Scientist: The target is the DNA polymerase beta domain protein region from Methanoplanus limicola.

Target sequence: MLNTAKKFSELIRLKFRDKIKDIIVFGSVARHEETEMSDIDILVITKISDFRLKHSIISEAFDMSIESGHYISVKVLDETEYQKKKYLSFFRNISADGIAV

Starting minibinder: MLRRLQNIERRLENILKQYRKMAAKLKKAVAKGPGAEAEVEEVDSSGNILGIVKITEVKQAHEQAEAYVKMFEDKIAKVRKAIKEEKAKIAAA

Backbone model:
Amino acid sequence: MLNTAKKFSELIRLKFRDKIKDIIVFGSVARHEETEMSDIDILVITKISDFRLKHSIISEAFDMSIESGHYISVKVLDETEYQKKKYLSFFRNISADGIAV
Amino acid sequence: MLRRLQNIERRLENILKQYRKMAAKLKKAVAKGPGAEAEVEEVDSSGNILGIVKITEVKQAHEQAEAYVKMFEDKIAKVRKAIKEEKAKIAAA
């Protein structure tokens, strides 16, 4: 599942280029606790606030989910939103346990 | 494979529901006339609410939301076809 997350990161960075700040795998895959039916949990941090960019990333996640058979659960936040939310316990756990891809 | 496809179908149904909700809200805002604004729920791919976003260009946002509704309807159709084919394979075995 980590290989699928790395393929997703490669695709997103190629398609959206310099609009992507970070891509972070978290949850069971990042903890090496995933099972066959586990989601691949991914946080994408974008450099700009753009509705089309966000939902195009979600669309790509579903296309890769269909192709791979593993559900890619993606959250997309621009850098400003991330800075506001990073102190919430959920996002602090991603920062602590996440794997940058 | 069938179980994984069914999980993906359920996730697609959830996000499509959110796009339809967003499109309906934006349609109401467009009907209010020029200068109208809307607030829409920002969601992750699973449909969980991440926050609220203020939309000032509501006509453009409505057109975009409707485009994503159609796009995700096409994705669901693809997955449902794959599920039907997988069920046929299992039945033939």

Colleague: All structures and binding effects here are predicted from modelled interfaces, not measured.

Scientist: The first step is K75D, in the binder's second helix. What happens?

Colleague: It is expected to reduce affinity greatly against the starting design, which remains our reference, the best so far. Binder Lys75 hydrogen-bonds to target Ser59 and forms a salt bridge with target Asp63. Aspartate loses both and puts a negative charge near Asp63, probably turning attraction into repulsion.

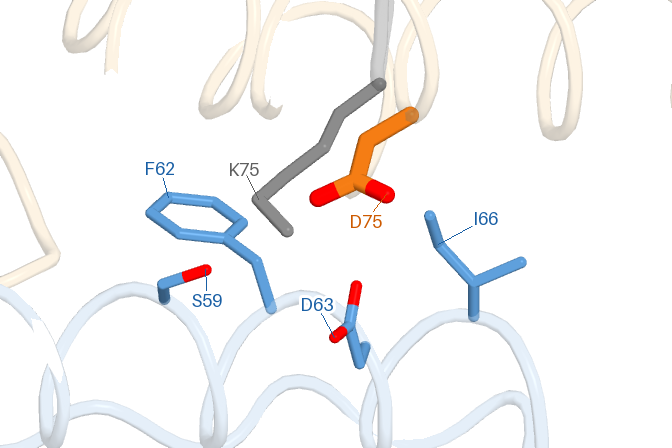
K75D is shown with the old side chain gray, the new one orange, and target Ser59, Phe62, Asp63 and Ile66 blue. In every panel, a dashed line is a polar contact in that particular model; the text counts only contacts that most of the models share.

Scientist: What about R3L, in the first helix?

Colleague: Predicted affinity hardly changes, so the reference stays. Binder Arg3 rests against target Met37, while leucine makes no steady contact, suggesting that this touch is dispensable.

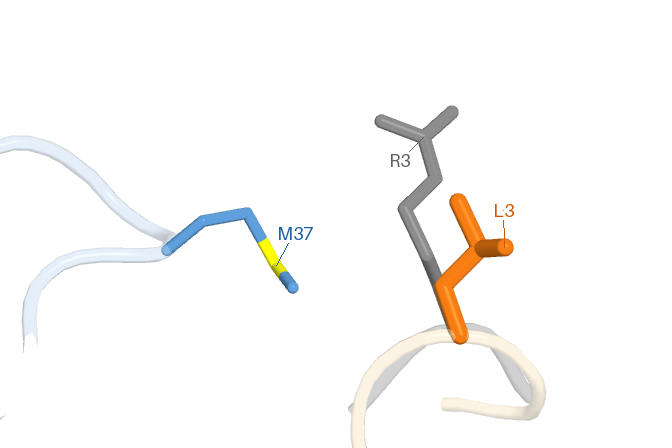
R3L is shown beside target Met37.

Scientist: And R3Q at the same position?

Colleague: Again, affinity is expected to stay about the same, and the mutation is not kept. Glutamine preserves the contact with target Met37 without a charge, so neither charge nor packing seems important here.

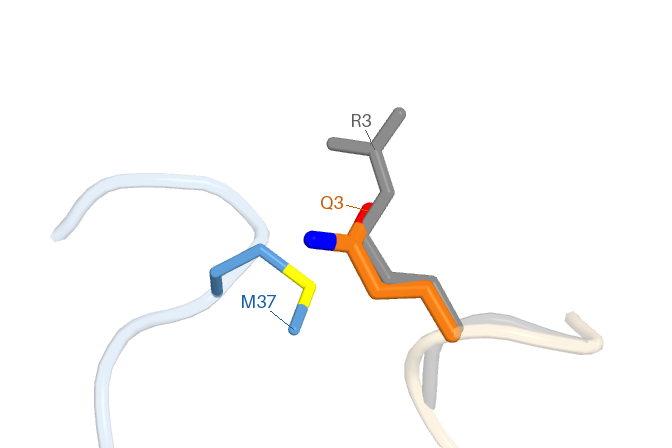
R3Q is shown with target Met37.

Scientist: How does Y68V, in the second helix, fare?

Colleague: It is expected to reduce affinity sharply. Binder Tyr68 lies against target Phe51 and His55, and hydrogen-bonds to target Ser56 and the Arg52 backbone. Valine retains only the His55 contact. It is probably too short to cover this patch, and its side chain cannot hydrogen-bond.

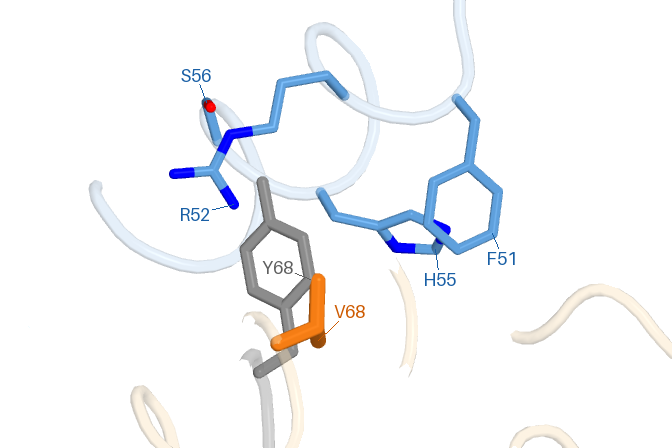
Y68V is shown with target Phe51, Arg52, His55 and Ser56.

Scientist: Further along that helix, what does V79W do?

Colleague: This mutation is expected to reduce affinity. Both side chains touch target Ile66, but binder Arg4 loses target Gly69 and binder Phe72 loses target Ile58. The bulky ring may disturb the wider fit, despite new hydrogen bonds elsewhere.

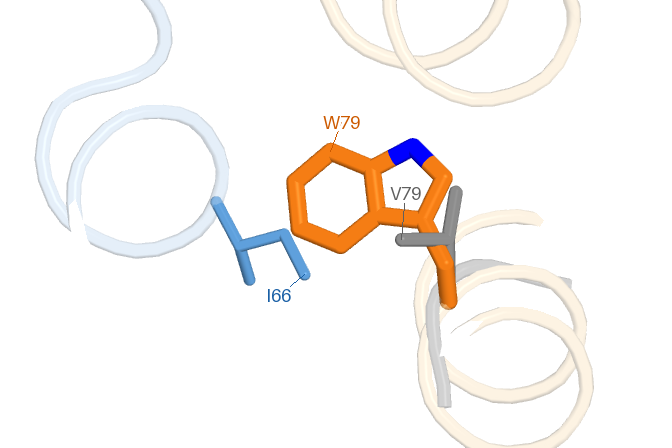
V79W is shown next to target Ile66.

Scientist: And I15T, back in the first helix?

Colleague: Reduced affinity is expected. Threonine touches target Phe62 as isoleucine does, but a polar hydroxyl probably suits that aromatic surface less well. Contacts also rearrange elsewhere, so the cause may not be purely local.

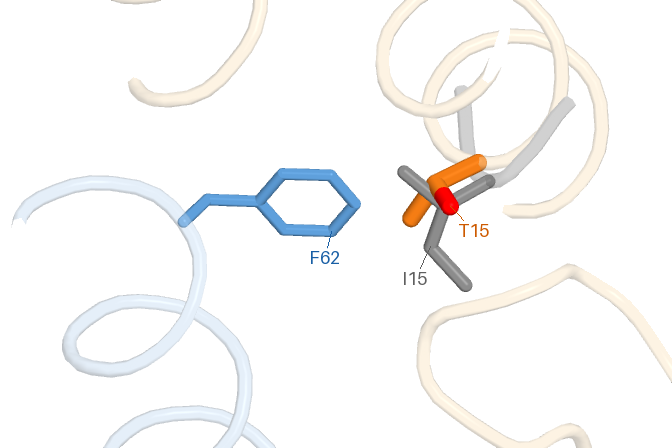
I15T is shown beside target Phe62.

Scientist: The next step combines R4A, R11H and Y19W in the first helix. What is the result?

Colleague: Together they leave expected affinity about level, and the reference stands. The salt bridges from binder Arg4 to target Glu36 and from binder Arg11 to target Asp39 disappear, as does binder Tyr19's hydrogen bond to target His55. The binder shifts, however, bringing its Leu5, Asn7 and Ile8 against target Ile66, Met37 and Tyr71, respectively, which may compensate.

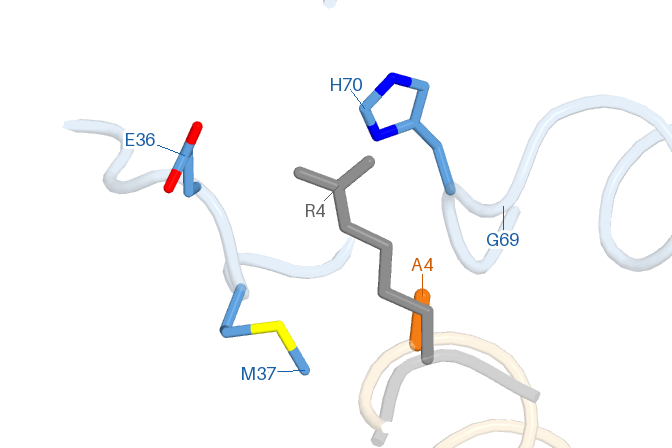
R4A is shown with target Glu36, Met37, Gly69 and His70.

Scientist: What about D44N, in the binder's loop between strands?

Colleague: Little change in affinity is predicted, so it is not adopted. Binder Asp44 forms a salt bridge with the target's Lys75, whereas neutral asparagine has no lasting partner. Either the bridge contributes little or new contacts from the first helix offset its loss.

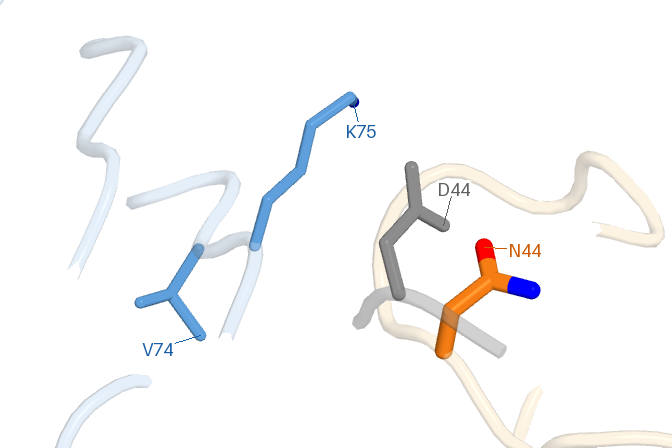
D44N is shown with target Val74 and Lys75.

Scientist: What does F72I do in the second helix?

Colleague: It is expected to enhance affinity, and this design becomes the reference. Binder Phe72 contacts target Ile58, Ser59 and Phe62, while isoleucine only grazes Phe62, so local contacts do not explain the gain. The binder settles differently, with its Met71 covering that patch and its Leu5 reaching target Ile66. The smaller side chain may permit a better overall fit.

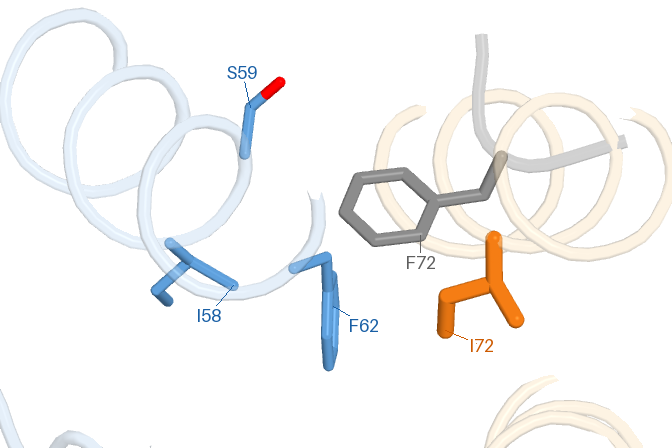
F72I is shown with target Ile58, Ser59 and Phe62.

Scientist: From there, how do Q64Y, M71E and K75S fare, all in the second helix?

Colleague: The combination is expected to reduce affinity greatly. Binder position 64 still touches target Phe51. Glutamate at 71 trades methionine's packing against target His55, Ile58, Ser59 and Phe62 for a hydrogen bond to Ser59, and serine at 75 loses the salt bridge to target Asp63. Lost nonpolar cover and lost charge pairing could both matter, but their effects cannot be separated.

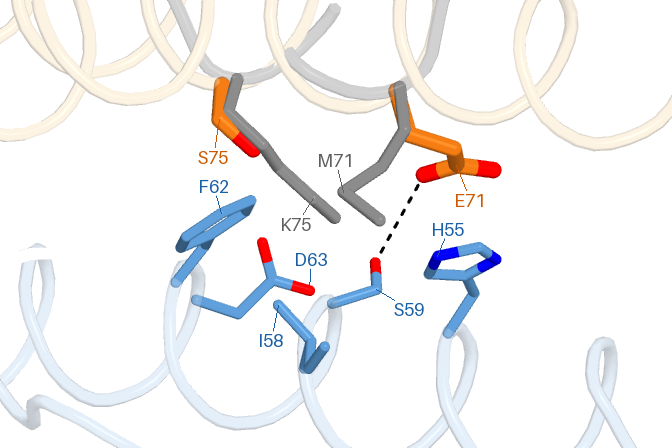
M71E and K75S are shown with target His55, Ile58, Ser59, Phe62 and Asp63.

Scientist: Suppose R4F and Y68K in the helices come with L50A in the second strand?

Colleague: A large reduction in affinity is expected. In a shifted pose, binder Phe4 lies against target Ser65, Gly69, His70 and Tyr71 but lacks arginine's hydrogen bonds. Binder Ala50 gives up only a faint contact, while binder Lys68 loses tyrosine's packing against target Phe51, His55 and Ile58. That echoes Y68V, though no mutation is isolated here.

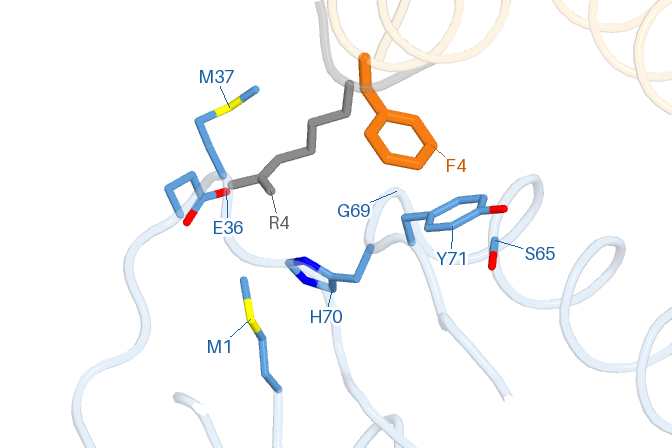
R4F is shown with target residues including Glu36, Ser65, Gly69, His70 and Tyr71.

Scientist: What about L12F in the first helix, S45F in the loop and the reversal I72F?

Colleague: Together they are expected to enhance affinity, and all three pass into the new reference. Binder Phe12 extends leucine's contact with target Phe62 to Ile66 and Tyr71. Binder Phe45 gives up serine's hydrogen bonds to target Ser73 and Val74, keeps a backbone bond to target Tyr71, and nestles against target Ile58 and Phe62. The restored binder Phe72 also meets Phe62, so the rings plausibly bury this hydrophobic patch more fully.

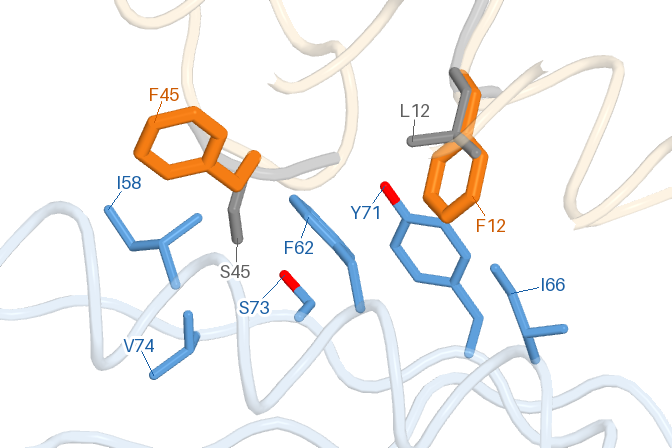
S45F and L12F are shown with target Ile58, Phe62, Ile66, Tyr71, Ser73 and Val74.

Scientist: How does R4N, in the first helix, compare with that reference?

Colleague: Expected affinity is much the same, so arginine stays. Asparagine loses the salt bridge to target Glu36 and the hydrogen bond to target His70, but bonds to the backbone of target Gly69. This end of the interface seems tolerant.

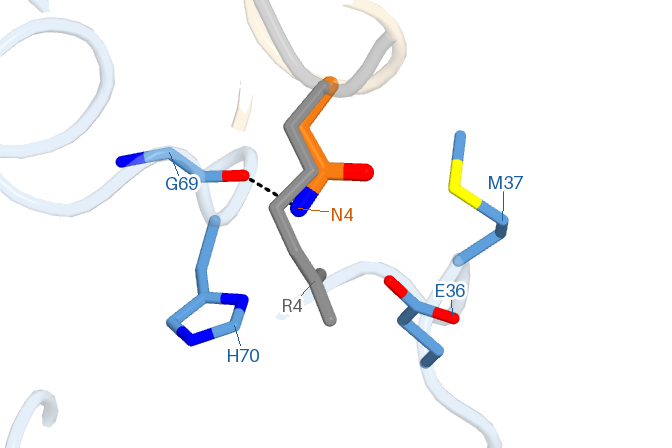
R4N is shown with target Glu36, Met37, Gly69 and His70.

Scientist: And the reversal F12L by itself?

Colleague: No clear change in affinity is predicted, and the reference keeps Phe12. Leucine still touches target Phe62, though not Ile66 or Tyr71. This variant differs from the starting design only by S45F, which points to the loop phenylalanine as the main source of the predicted gain.

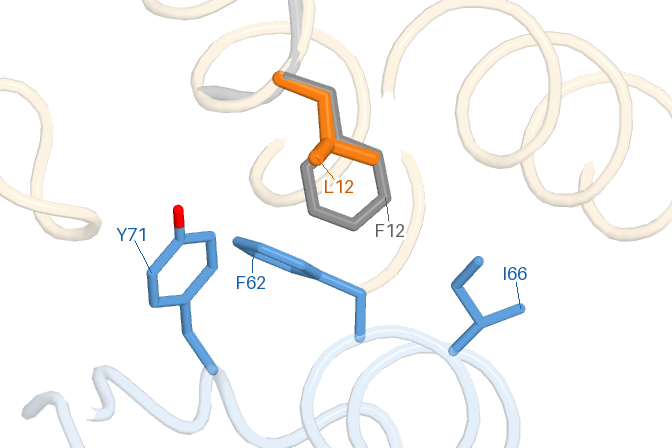
F12L is shown with target Phe62, Ile66 and Tyr71.

Scientist: What follows from F45I in the loop, with M71Y and V79L in the second helix?

Colleague: This step is expected to reduce affinity severely. In the reference, binder Phe45 and Met71 both meet target Ile58, and binder Val79 meets target Ile66. The variant cannot be placed reliably on the target, so there are no trustworthy new contacts to explain the loss.

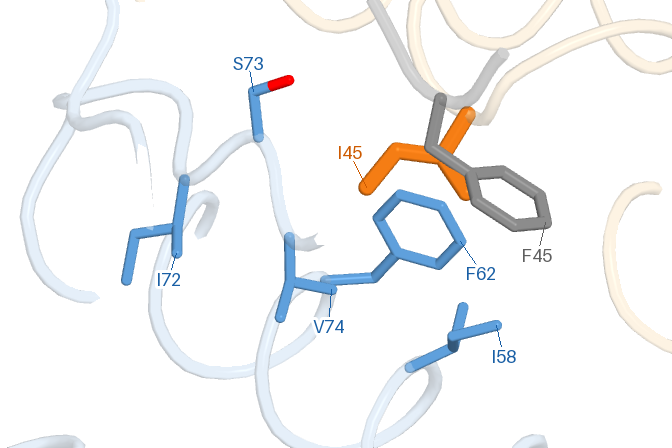
F45I is shown with target Ile58, Phe62, Ile72, Ser73 and Val74.

Scientist: How about L5V, F12Y and Y68F, across both helices?

Colleague: They are expected to reduce affinity markedly. Binder Val5 scarcely reaches target Ile66, where leucine packs. Binder Tyr12 also loses Ile66 while bonding to the backbone of target Phe62, and binder Phe68 trades target Ile58 for Arg52 and Ser56. Elsewhere, binder Phe45 loses target Phe62 and binder Lys78 loses its salt bridge to target Asp63. These modest substitutions may jointly loosen the central packing.

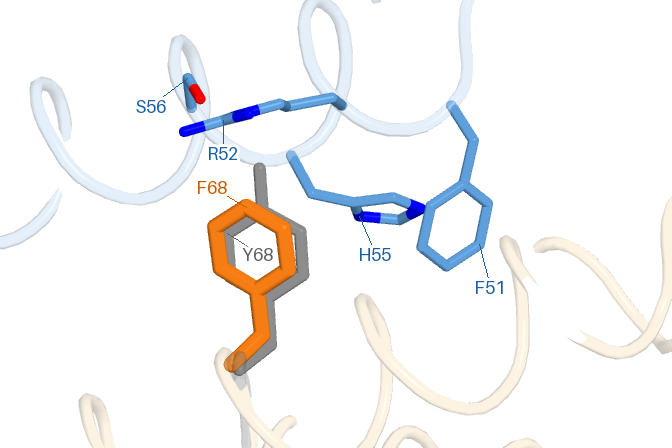
Y68F is shown with target Phe51, Arg52, His55 and Ser56, with the old binder laid onto the new pose.

Scientist: And R11P in the first helix, with Q64G and Y68W in the second?

Colleague: Greatly reduced affinity is expected. Binder Pro11 loses the salt bridge to target Asp39, and binder Gly64 only brushes target Phe51. Binder Trp68 keeps tyrosine's partners and adds target Lys54. Proline and glycine both tend to destabilize helices, which may contribute, but no single mutation can be blamed.

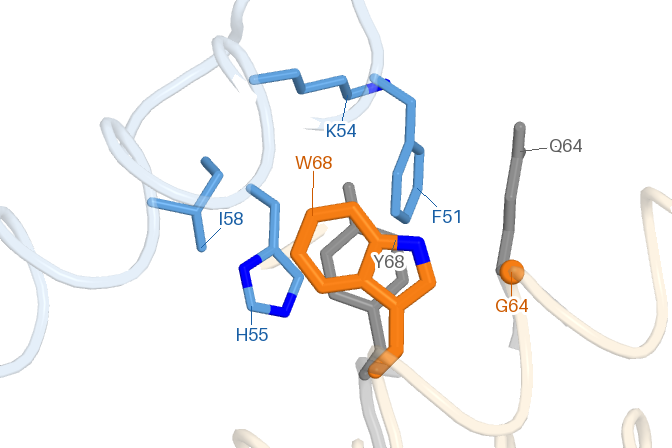
Y68W and Q64G are shown with target Phe51, Lys54, His55 and Ile58.

Scientist: What does S46Y do in the loop?

Colleague: It is expected to reduce affinity. Binder Ser46 hydrogen-bonds to target Ser73, whereas tyrosine leans on target Asp39 and Ser73 and bonds to target Asp41. Meanwhile, binder Arg4 loses packing against target Glu36, and binder Ile8 loses target Ile66. Making room for the ring may cost more than its contacts return.

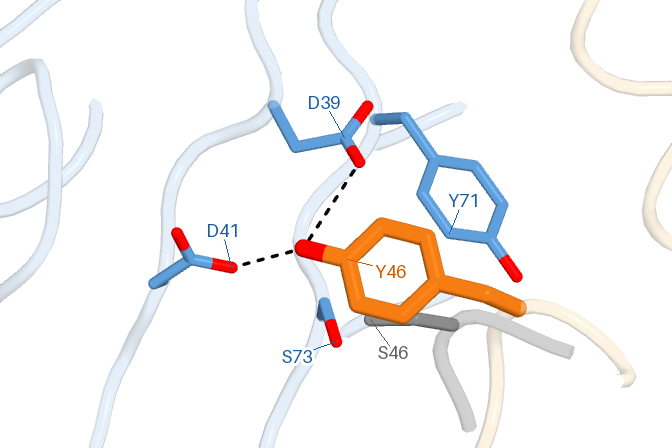
S46Y is shown with target Asp39, Asp41, Tyr71 and Ser73.

Scientist: Which design comes out best overall?

Colleague: The reference formed by L12F, S45F and I72F. With Phe72 restored, it differs from the start only by L12F and S45F, which together are expected to enhance affinity greatly.

Final sequence: MLRRLQNIERRFENILKQYRKMAAKLKKAVAKGPGAEAEVEEVDFSGNILGIVKITEVKQAHEQAEAYVKMFEDKIAKVRKAIKEEKAKIAAA

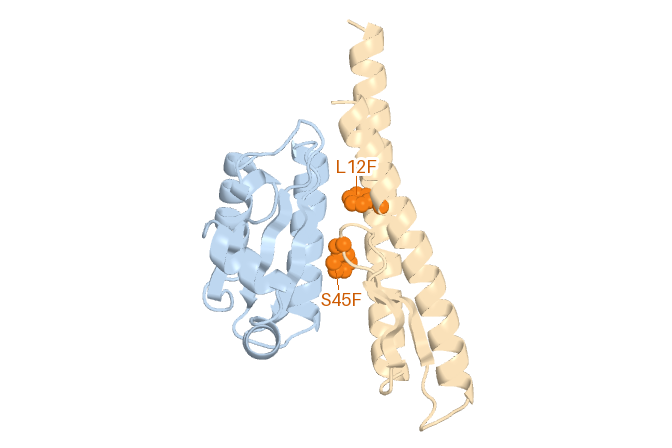
The final complex is shown with the target pale blue, the binder pale orange, and side chains that differ from the start as orange spheres.

Scientist: So what does this target want from a binder?

Colleague: The predictions favor hydrophobic cover over target Ile58, Phe62 and Ile66. Binder Phe45 is the best-supported addition, alongside the existing Met71, a compact Val79, and leucine or phenylalanine at 12. Isoleucine is favored over threonine at binder position 15, and over phenylalanine at 72 when position 45 is serine.

Around that core, they favor binder Tyr68 against target Phe51 and His55, a positive binder Lys75 near target Asp63, and a small, polar binder Ser46 beside target Ser73. Binder positions 3, 4 and 44 appear more forgiving. The predictions argue against a negative charge at 75, a short side chain at 68 and bulky rings at 46 or 79. Less certainly, since the evidence comes from combined mutations, they also discourage a charge at 71 and proline or glycine within the helices.